Recognition of RaiA by a nanobody

The surface covered by this binder spans beta strands, their adjoining loops and a neighboring helix of RaiA, a ribosome-associated translation inhibitor from Alphaproteobacteria. The helix is rich in arginine and lysine, while the strands mix acidic and basic side chains with small residues and a phenylalanine.

Target sequence: MQVRVSGKRMEIGGALPQRVRLQVQSAIEKYFDGGAHVSVVFSREGTFLRADCMVHLDSGIVLKAAGDGNDAYRAFDEALQRMEKRVRRYMRRLKGHHDRGRPPKGALS

Starting nanobody (VHH) sequence: QVQLVESGGGLVQAGGSLRLSCAASGFDDNDYSVYWYRQAPGKEREWVAAINSDGSRIEYADSVKGRFTISRDNAKNTVYLQMNSLKPEDTAVYYCYVSYDDRYWGQGTQVTVSA

In silico complex, binder last:
């Protein structure tokens, strides 16, 4: 799983990038066979910080989650928590669709 | 479709009170935080208050602590901002903002505090 951490008009330093990579891997990597690309972008609005999390799947689907907080860790925790729920919901819906639909067996019944 | 509708703005004398509401609809669940921002003429938009999904985490900008109270009623999908001891410098358009899968803004409601 490839995880990119960047800042929009702000510097990203210290322990934040590595913590983001580890937490994203721990939270959602198990749902993918390495076929997903994750970006986490931090930005500032006044004194409030934002985190935007995007998961690009090989299928072309993009899952998005956002978080805000008075510091970067809080903003990221909110975004990741929402992303994890969205990944679980997407995977359950995908599994349900595959299980529900039978391939045609002798389609001219 | 997501919709955020603010209400409760108006004209009030300094020292007075107003209660703003933000009615939310169109979200798949109630797992979202709600933020109040304000923007005075010629100024940058500034954050005012925030409340998480179950109300267990509440935060305020220093300029409003002790005067403003944020709350939510999840049965009505509505968030409130009780504004007490209003000052002329609180004059602004107040916006409701939600961070979920994307970012959503309401249309804003005008608050004017006269001396």
């Amino acid at each position: 799983m490839q995880v990119r951490v960047s800042g929009k008009r702000m510097e990203i330093g210290g322990a934040l990038p590595q913590r983001v990579r580890l937490q994203v891997q721990s939270a959602i990597e198990k749902y993918f066979d390495g076929g997903a690309h994750v970006s986490v972008v931090f930005s500032r609005e006044g004194t409030f910080l934002r985190a935007d999390c995007m998961v690009h799947l090989d299928s072309g689907i993009v899952l998005k989650a956002a978080g805000d907080g008075n510091d970067a860790y809080r903003a990221f925790d909110e975004a990741l928590q929402r992303m994890e729920k969205r990944v679980r919901r997407y995977m359950r819906r995908l599994k349900g669709h595959h299980d529900r639909g039978r391939p045609p067996k002798g389609a001219l019944s | 479709q997501v919709q955020l509708v603010e209400s409760g703005g108006g004209l009030v004398q300094a020292g007075g009170s107003l209660r703003l509401s933000c009615a939310a609809s169109g979200f798949d669940d109630n797992d979202y935080s709600v933020y109040w921002y304000r923007q005075a003429p010629g100024k940058e938009r500034e954050w005012v208050a925030a409340i998480n999904s179950d109300g267990s985490r509440i935060e305020y900008a220093d300029s409003v602590k002790g005067r403003f109270t944020i709350s939510r009623d999840n049965a009505k999908n509505t968030v409130y901002l009780q504004m007490n001891s209003l000052k002329p410098e609180d004059t602004a358009v107040y916006y409701c903002y939600v961070s979920y899968d994307d970012r959503y803004w309401g249309q804003g409601t005008q608050v004017t505090v006269s001396a």

All structures and effects on binding described here come from computed models of the complex, with nothing measured. Residues are numbered sequentially along each chain, not by an antibody scheme. Target residues are labeled as such, and all others belong to the binder. Each mutant is made from and compared with the baseline, the best design so far.

1. Modeling suggests that, upon Y32R/D102E/R103M, the binder loses affinity for the target. In CDR3, D102 forms a salt bridge with target K64, while R103 rests against target R50 and pairs with target D52. E102 keeps the charge but only grazes the lysine, and the neutral M103 finds no stable partner. Position 32 in CDR1 is marginal with either side chain. The binder shifts on the target, plausibly because its CDR3 charge pairs are gone, and the starting design remains the baseline.

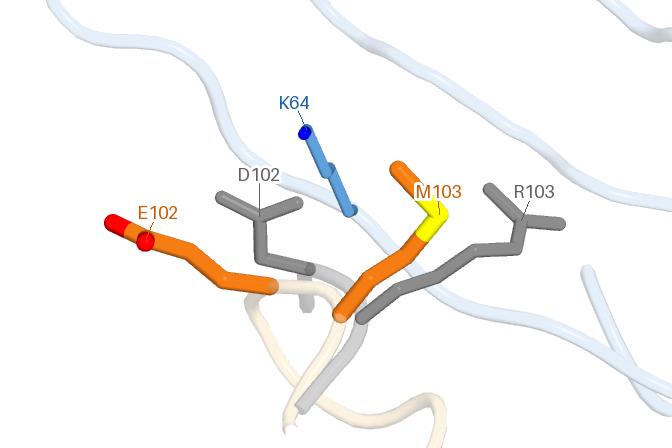
R103M and D102E near target K64, with the old binder laid onto the new pose, old side chains in gray, new ones in orange and target residues in blue. The close-ups each come from a single predicted structure, whose polar contacts are dashed; some don't hold up in repeat predictions, and the text doesn't count them.

2. In silico, the R57N mutant's affinity declines relative to the baseline. R57 in CDR2 lies against target R74 despite their like charges. Asparagine removes that repulsion, yet the complex can no longer be modeled with confidence. The contact surface of a long side chain may be worth more here than the charge costs.

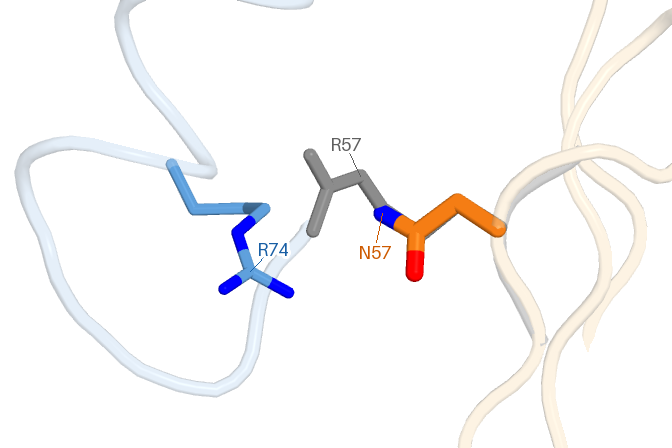
R57N beside target R74, with the mutant laid onto the earlier pose.

3. With Y35V/Y100H/D101A, the models indicate, the binder may well bind the target more avidly. Y35 in CDR1 contacts target F48 and D68 and hydrogen bonds to the latter's backbone; valine keeps just the nonpolar contact with the phenylalanine. In CDR3, H100 gives up the tyrosine's packing against target R86 but preserves the main-chain hydrogen bond with target A66. A101 lies against target K64 as the aspartate does, so that contact needs no charge. Elsewhere, D31 gains a salt bridge with target R82. No one substitution can be credited, and all three enter the baseline.

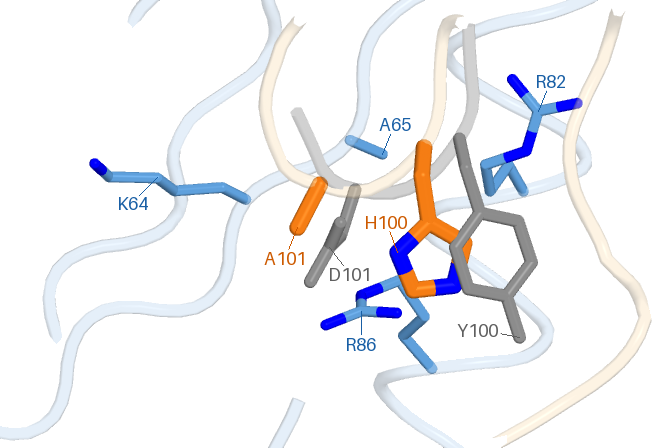
Y100H and D101A with target K64, A65, R82 and R86.

4. For S53D, predicted binding to the target is about steady. S53 in CDR2 only brushes target K85, whereas aspartate forms a salt bridge with it. In the framework, Y37 gains a hydrogen bond to target R50 and W47 loses its contact with target N70. These changes may cancel, or an exposed ion pair may do little more than repay the cost of displacing water. The baseline keeps S53.

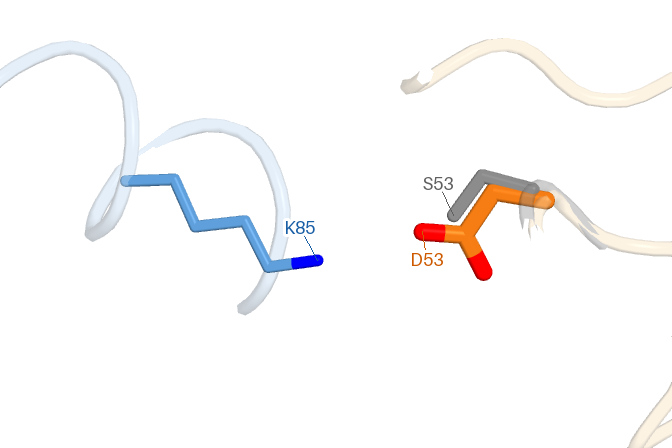
S53D beside target K85.

5. The N52L/R57K/E59D form of the binder is predicted to grip the target less tightly. In the baseline, CDR2 holds the helix through salt bridges from R57 to target E78 and from E59 to target R74. In the mutant it moves toward the strands and loops: L52 meets target F48 and D68, K57 meets target F48 and N70, and D59 hydrogen bonds to target T47. CDR1 also loses its salt bridges to target R82 and R89. The new contacts apparently do not make up for those lost on the helix, and the mutant is set aside.

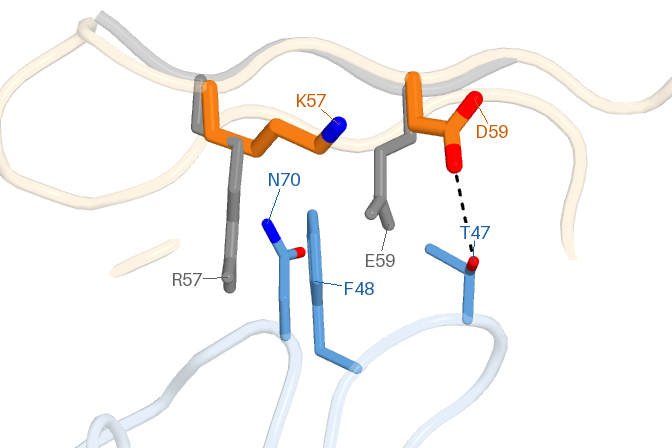
R57K and E59D with target T47, F48 and N70, the old binder laid onto the new pose.

6. The D29G/S53G/H100K mutant's computed affinity sinks far below the baseline, and no reliable binding mode emerges. D29G removes the carboxylate that pairs with target R89, and S53G removes a slight contact with target K85. Lysine at 100 could in principle keep the main-chain bond to target A66, but it brings positive charge toward a basic helix. Poorer charge matching and more flexible loops are both plausible causes.

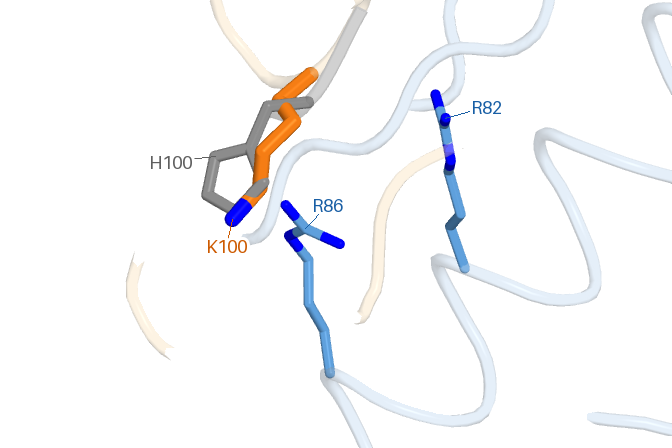
H100K with target R82 and R86.

7. Modeling suggests that, upon V35Y/H100Y/R103D, the binder loses much of its affinity. The baseline's R103 is closely engaged with the strands, pairing with target D52 and D68, bonding to the backbone of target A51 and lying against target R50 and A66. Aspartate pairs with target K64 instead, and the binder changes position. Y35 now contacts target F48, R50 and D68, and Y100 reaches target R86 and R89. Since both tyrosines also occur in the starting design, the charge reversal is the likeliest cause of the shift, although it is not tested alone.

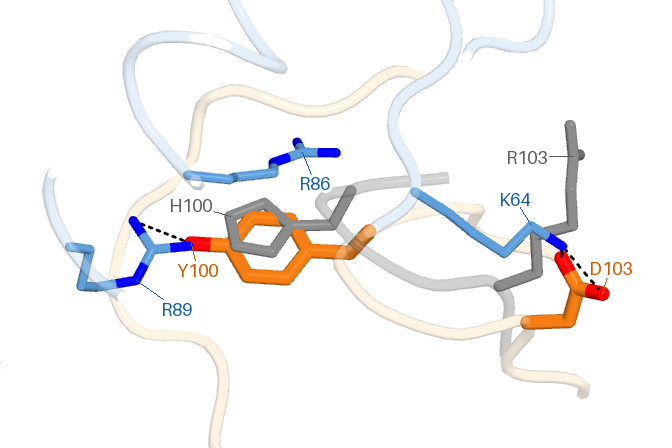
R103D and H100Y with target K64, R86 and R89, the old binder laid onto the new pose.

8. In silico, the S33G/R57Y/Y97S mutant's affinity improves over the baseline. Y57 gives up the arginine's salt bridge with target E78, but lies against target G69 and R74 and hydrogen bonds to the backbone of target N70. An aromatic ring can offer an arginine a broad surface without repelling it. The other substitutions remove contacts: G33 lacks the serine's hydrogen bonds to target E78 and R82, and S97 in CDR3 no longer reaches target R50. Meanwhile V35 gains contact with target D68, and E59 trades target R74 for target N70. The contributions cannot be separated here, and all three substitutions are carried forward.

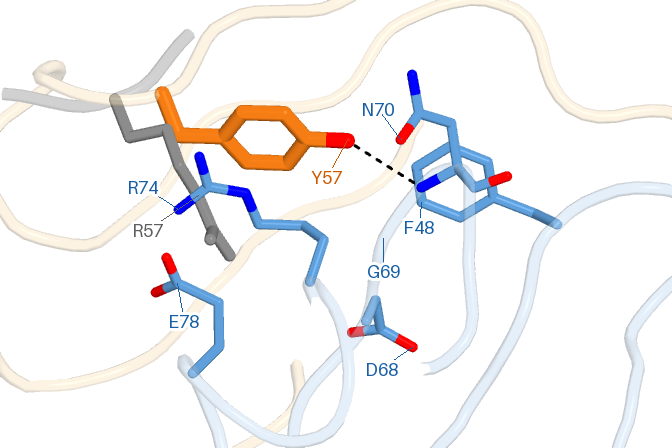
R57Y among target F48, D68, G69, N70, R74 and E78.

9. With S99P, the binder is expected to bind the target far less avidly. S99 in CDR3 sits against target A66 and hydrogen bonds to target D68, whereas the proline mutant has no well-defined placement. Proline lacks both a hydroxyl and an amide hydrogen, and it restricts the backbone. It probably removes the bond and distorts the loop just where H100 pairs with the target strand.

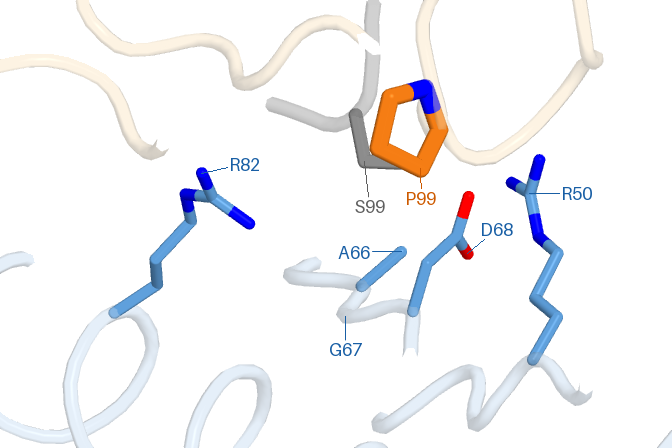
S99P with target R50, A66, G67, D68 and R82.

10. For Y57Q, predicted binding to the target is lower. Glutamine still lies against target R74, but loses the tyrosine's contact with target G69 and its bond to the backbone of target N70. A new salt bridge from R103 to target E45 does not compensate. This single substitution suggests that neutrality is not enough at 57, and that the ring and hydroxyl make their own contribution.

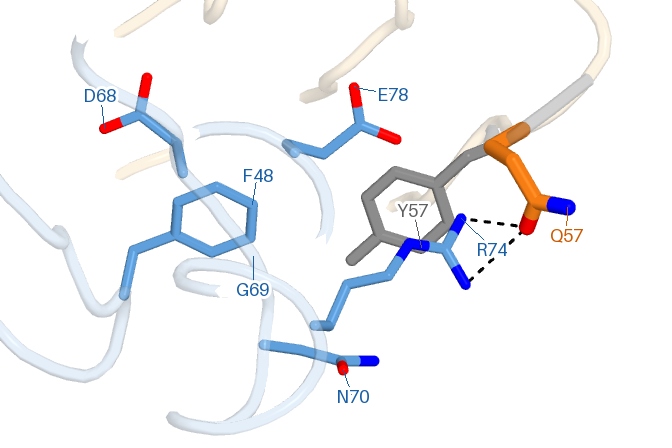
Y57Q among target F48, D68, G69, N70, R74 and E78.

11. The D31S/S53N/Y57E form of the binder is modeled as gripping the target far less tightly, with no dependable docking geometry. In the baseline, D31 forms salt bridges with target R82 and K85, S53 hydrogen bonds to target R82, and Y57 covers target G69 and R74. Serine cannot replace the charge at 31, while glutamate at 57 removes the ring and would sit near target D68 and E78. Either could be costly, and the part played by N53 is unresolved.

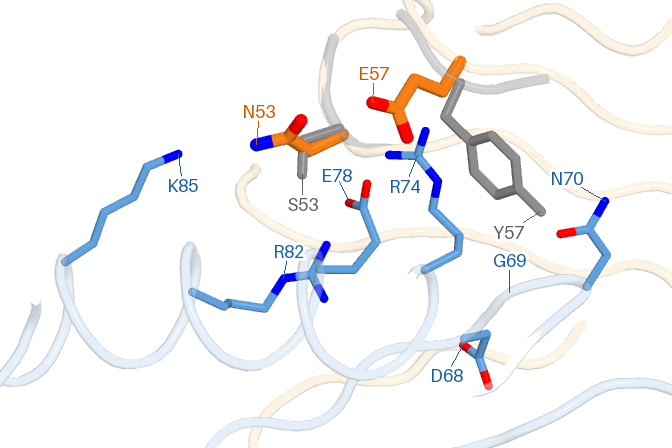
Y57E and S53N with target D68, G69, N70, R74, E78, R82 and K85, the mutant laid onto the earlier pose.

12. The D102L mutant's predicted affinity falls far below the baseline. Leucine is branched like aspartate but cannot form the salt bridge with target K64, and the models no longer settle on a convincing complex. Because nothing else is changed, the result points to D102 as an anchor of CDR3, in a charged environment that seems ill suited to a hydrocarbon side chain.

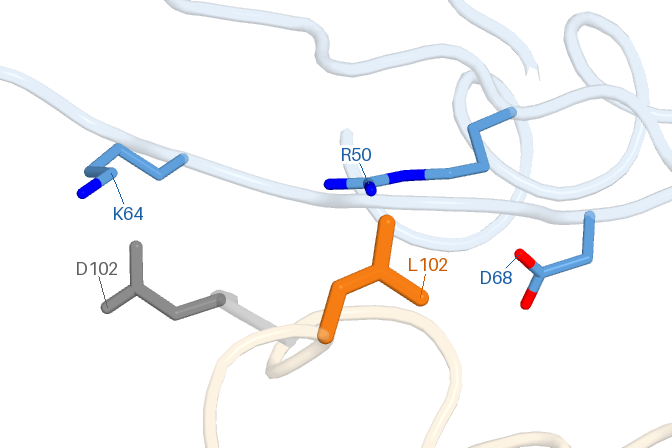
D102L with target R50, K64 and D68, the mutant laid onto the earlier pose.

13. Modeling suggests that, upon V35Y/H100D/A101E, the binder suffers a large loss of affinity, and its placement becomes uncertain. In the baseline, V35 fits against target F48 and D68, H100 engages target A66 and R86, and A101 touches target K64. Acids at 100 and 101 look complementary to those basic neighbors, but with D102 they make a run of negative charge that may disturb the loop. The bulk of Y35 may also interfere.

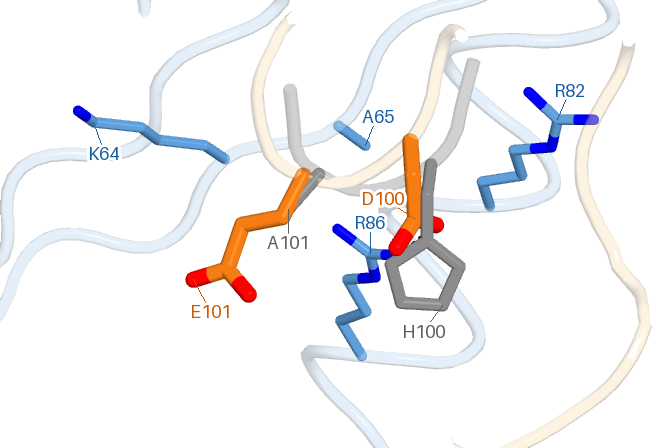
H100D and A101E with target K64, A65, R82 and R86.

14. In silico, the G33A/S99T/D102F mutant's affinity declines steeply relative to the baseline, and no trustworthy complex results. Phenylalanine at 102 abolishes the charge pair with target K64, which by analogy with D102L could explain the outcome. Threonine adds a methyl group where S99 meets target A66 and D68, and alanine adds one where G33 skims target R82. Whether either would be tolerated alone is unknown.

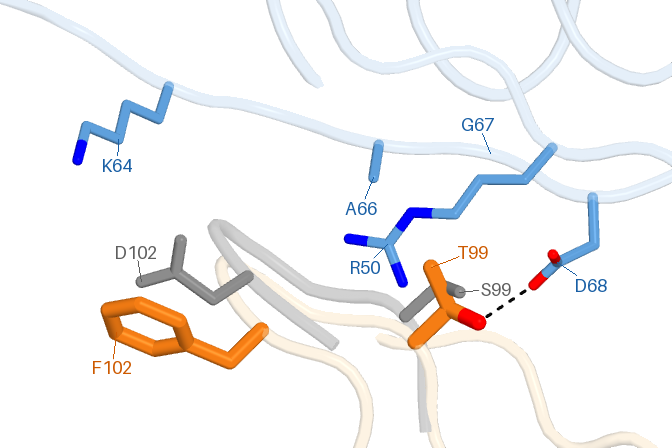
S99T and D102F with target R50, K64, A66, G67 and D68.

15. With S53D, the present baseline may well bind the target more avidly, according to the models. The serine's hydrogen bond to target R82 gives way to salt bridges with target R82 and K85. These apparently outweigh the nearby negative charge of target E78 and the loss of D31's pairing with target R82. Y57 also gains contact with target E78. In mutant 4, the same substitution pairs only with the lysine and makes little difference. The two backgrounds differ by S33G/R57Y/Y97S, so one possibility is that removing the S33 hydroxyl frees target R82 for a new partner. D53 joins the baseline.

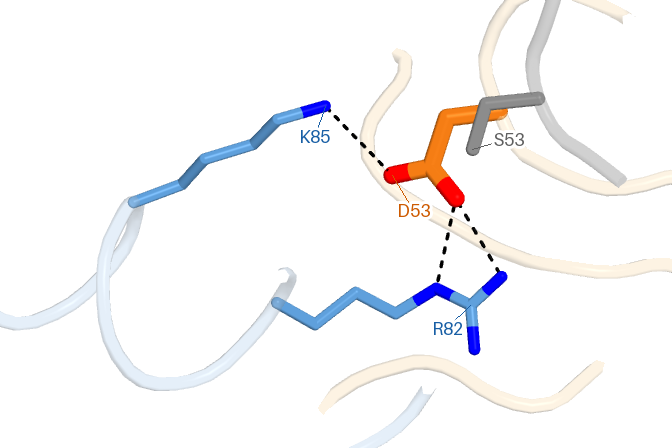
S53D with target R82 and K85.

16. For D29E/E59N/A101E, computed binding to the target is much lower. E29 keeps the salt bridge with target R89, and E101 rests against target K64 as alanine does, without forming an ion pair. N59 loses the glutamate's hold on target N70 and only skims target R74. The binder shifts, breaking the links from D31 to target K85, W47 to target T47 and N52 to target E78. The local changes are modest and do not reveal which substitution drives this wider loss.

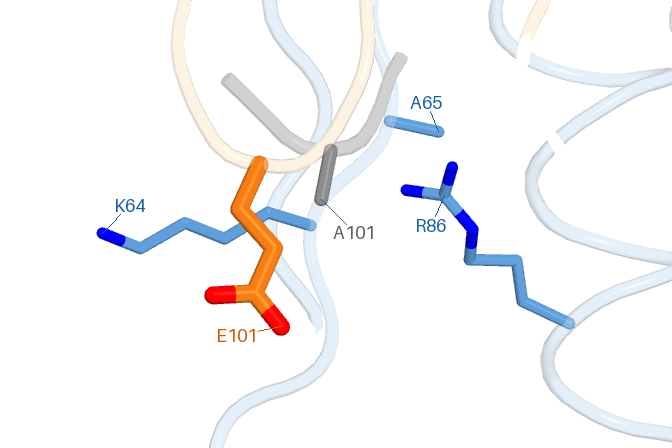
A101E with target K64, A65 and R86.

17. The G33S/Y57R/H100Y form of the binder is predicted to grip the target far less tightly. All three substitutions restore starting residues. S33 regains hydrogen bonds to target E78 and R82, and Y100 adds contact with target R86 while still bonding to target A66. R57, however, exchanges the tyrosine's packing and backbone bond for mere proximity to the like-charged target R74, and N52 loses target E78. Position 57 is a likely contributor, given mutant 10, and the added hydrogen bonds do not offset the losses.

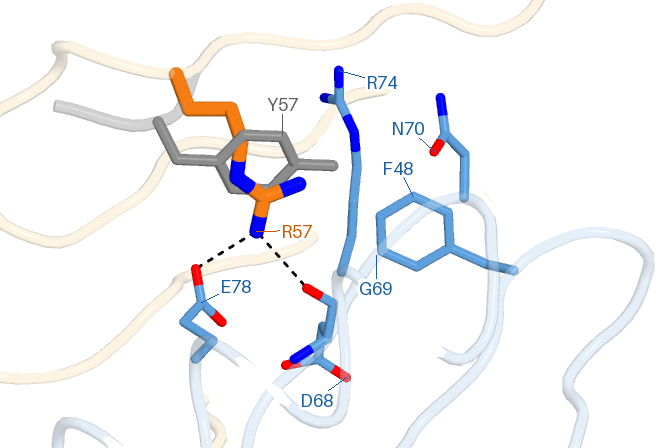
Y57R among target F48, D68, G69, N70, R74 and E78.

18. The D53N mutant's modeled affinity sinks far below the baseline. Asparagine has nearly the shape of aspartate but no charge, and the salt bridges to target R82 and K85 dwindle to a glancing contact with the lysine. D31 recovers its pairing with target R82, but R103 loses contacts with target A51, A66 and G67. The comparison suggests that charge is what makes D53 valuable in this background.

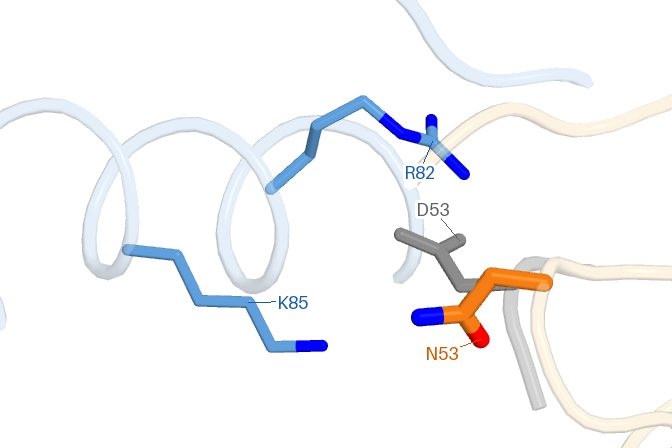
D53N with target R82 and K85.

19. Modeling suggests that, upon Y57Q, the binder now loses a great deal of affinity. Tyrosine spans target G69, R74 and E78 and bonds to the backbone of target N70, whereas glutamine scarcely reaches target E78. N52 also loses its hold on that glutamate, although E59 regains a salt bridge with target R74. The penalty exceeds that in mutant 10, perhaps because the ring has a wider footprint in this baseline.

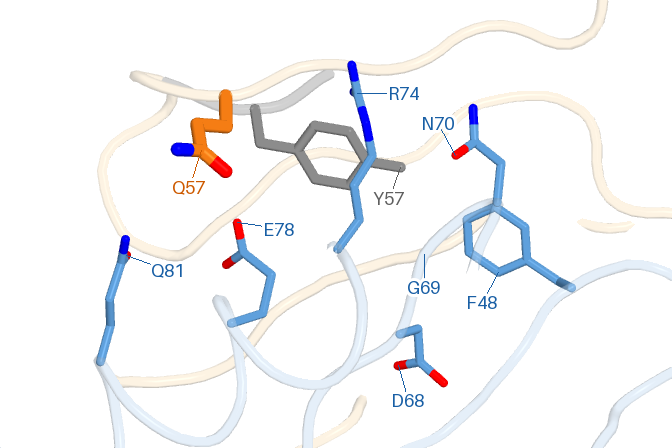
Y57Q among target F48, D68, G69, N70, R74, E78 and Q81.

The best design overall is mutant 15, which carries S33G/Y35V/S53D/R57Y/Y97S/Y100H/D101A. Its interface is modeled with confidence, and its predicted binding is far better than that of the starting nanobody.

Final sequence: QVQLVESGGGLVQAGGSLRLSCAASGFDDNDYGVVWYRQAPGKEREWVAAINDDGSYIEYADSVKGRFTISRDNAKNTVYLQMNSLKPEDTAVYYCSVSHADRYWGQGTQVTVSA

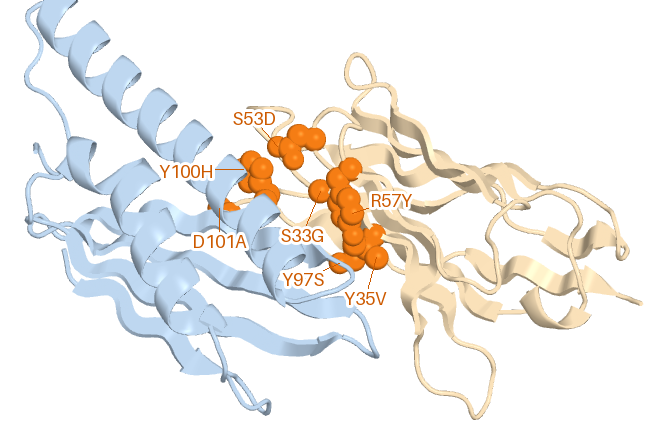
The whole final complex, with the target in pale blue, the binder in pale orange and the side chains that differ from the start as orange spheres.

Along the helix, the predictions favor carboxylates: D28 and D29 for target R89, D31 for target K85, and D53 for target R82 and K85. Single substitutions support D53, although its benefit appears only once S33G/R57Y/Y97S is in place. Where the helix meets the preceding loop, they favor tyrosine at 57, able to cover target G69, R74 and E78 and bond to the backbone of target N70. N52 and E59 add hydrogen bonds nearby, while V35, W47 and A50 give target F48 a nonpolar surround.

On the strands, the predictions favor a CDR3 with a small hydroxyl side chain at 99 for target D68, a main chain at 100 that pairs with target A66, aspartate at 102 for target K64, and arginine at 103 for target D52 and D68. The clearest things to avoid are proline at 99, a hydrophobic residue at 102, an amide side chain at 57 and loss of the charge at 53. Glutamate at 101, a return to tyrosine at 35 and replacement of R103 also fare poorly in the models, though each is seen only alongside other substitutions.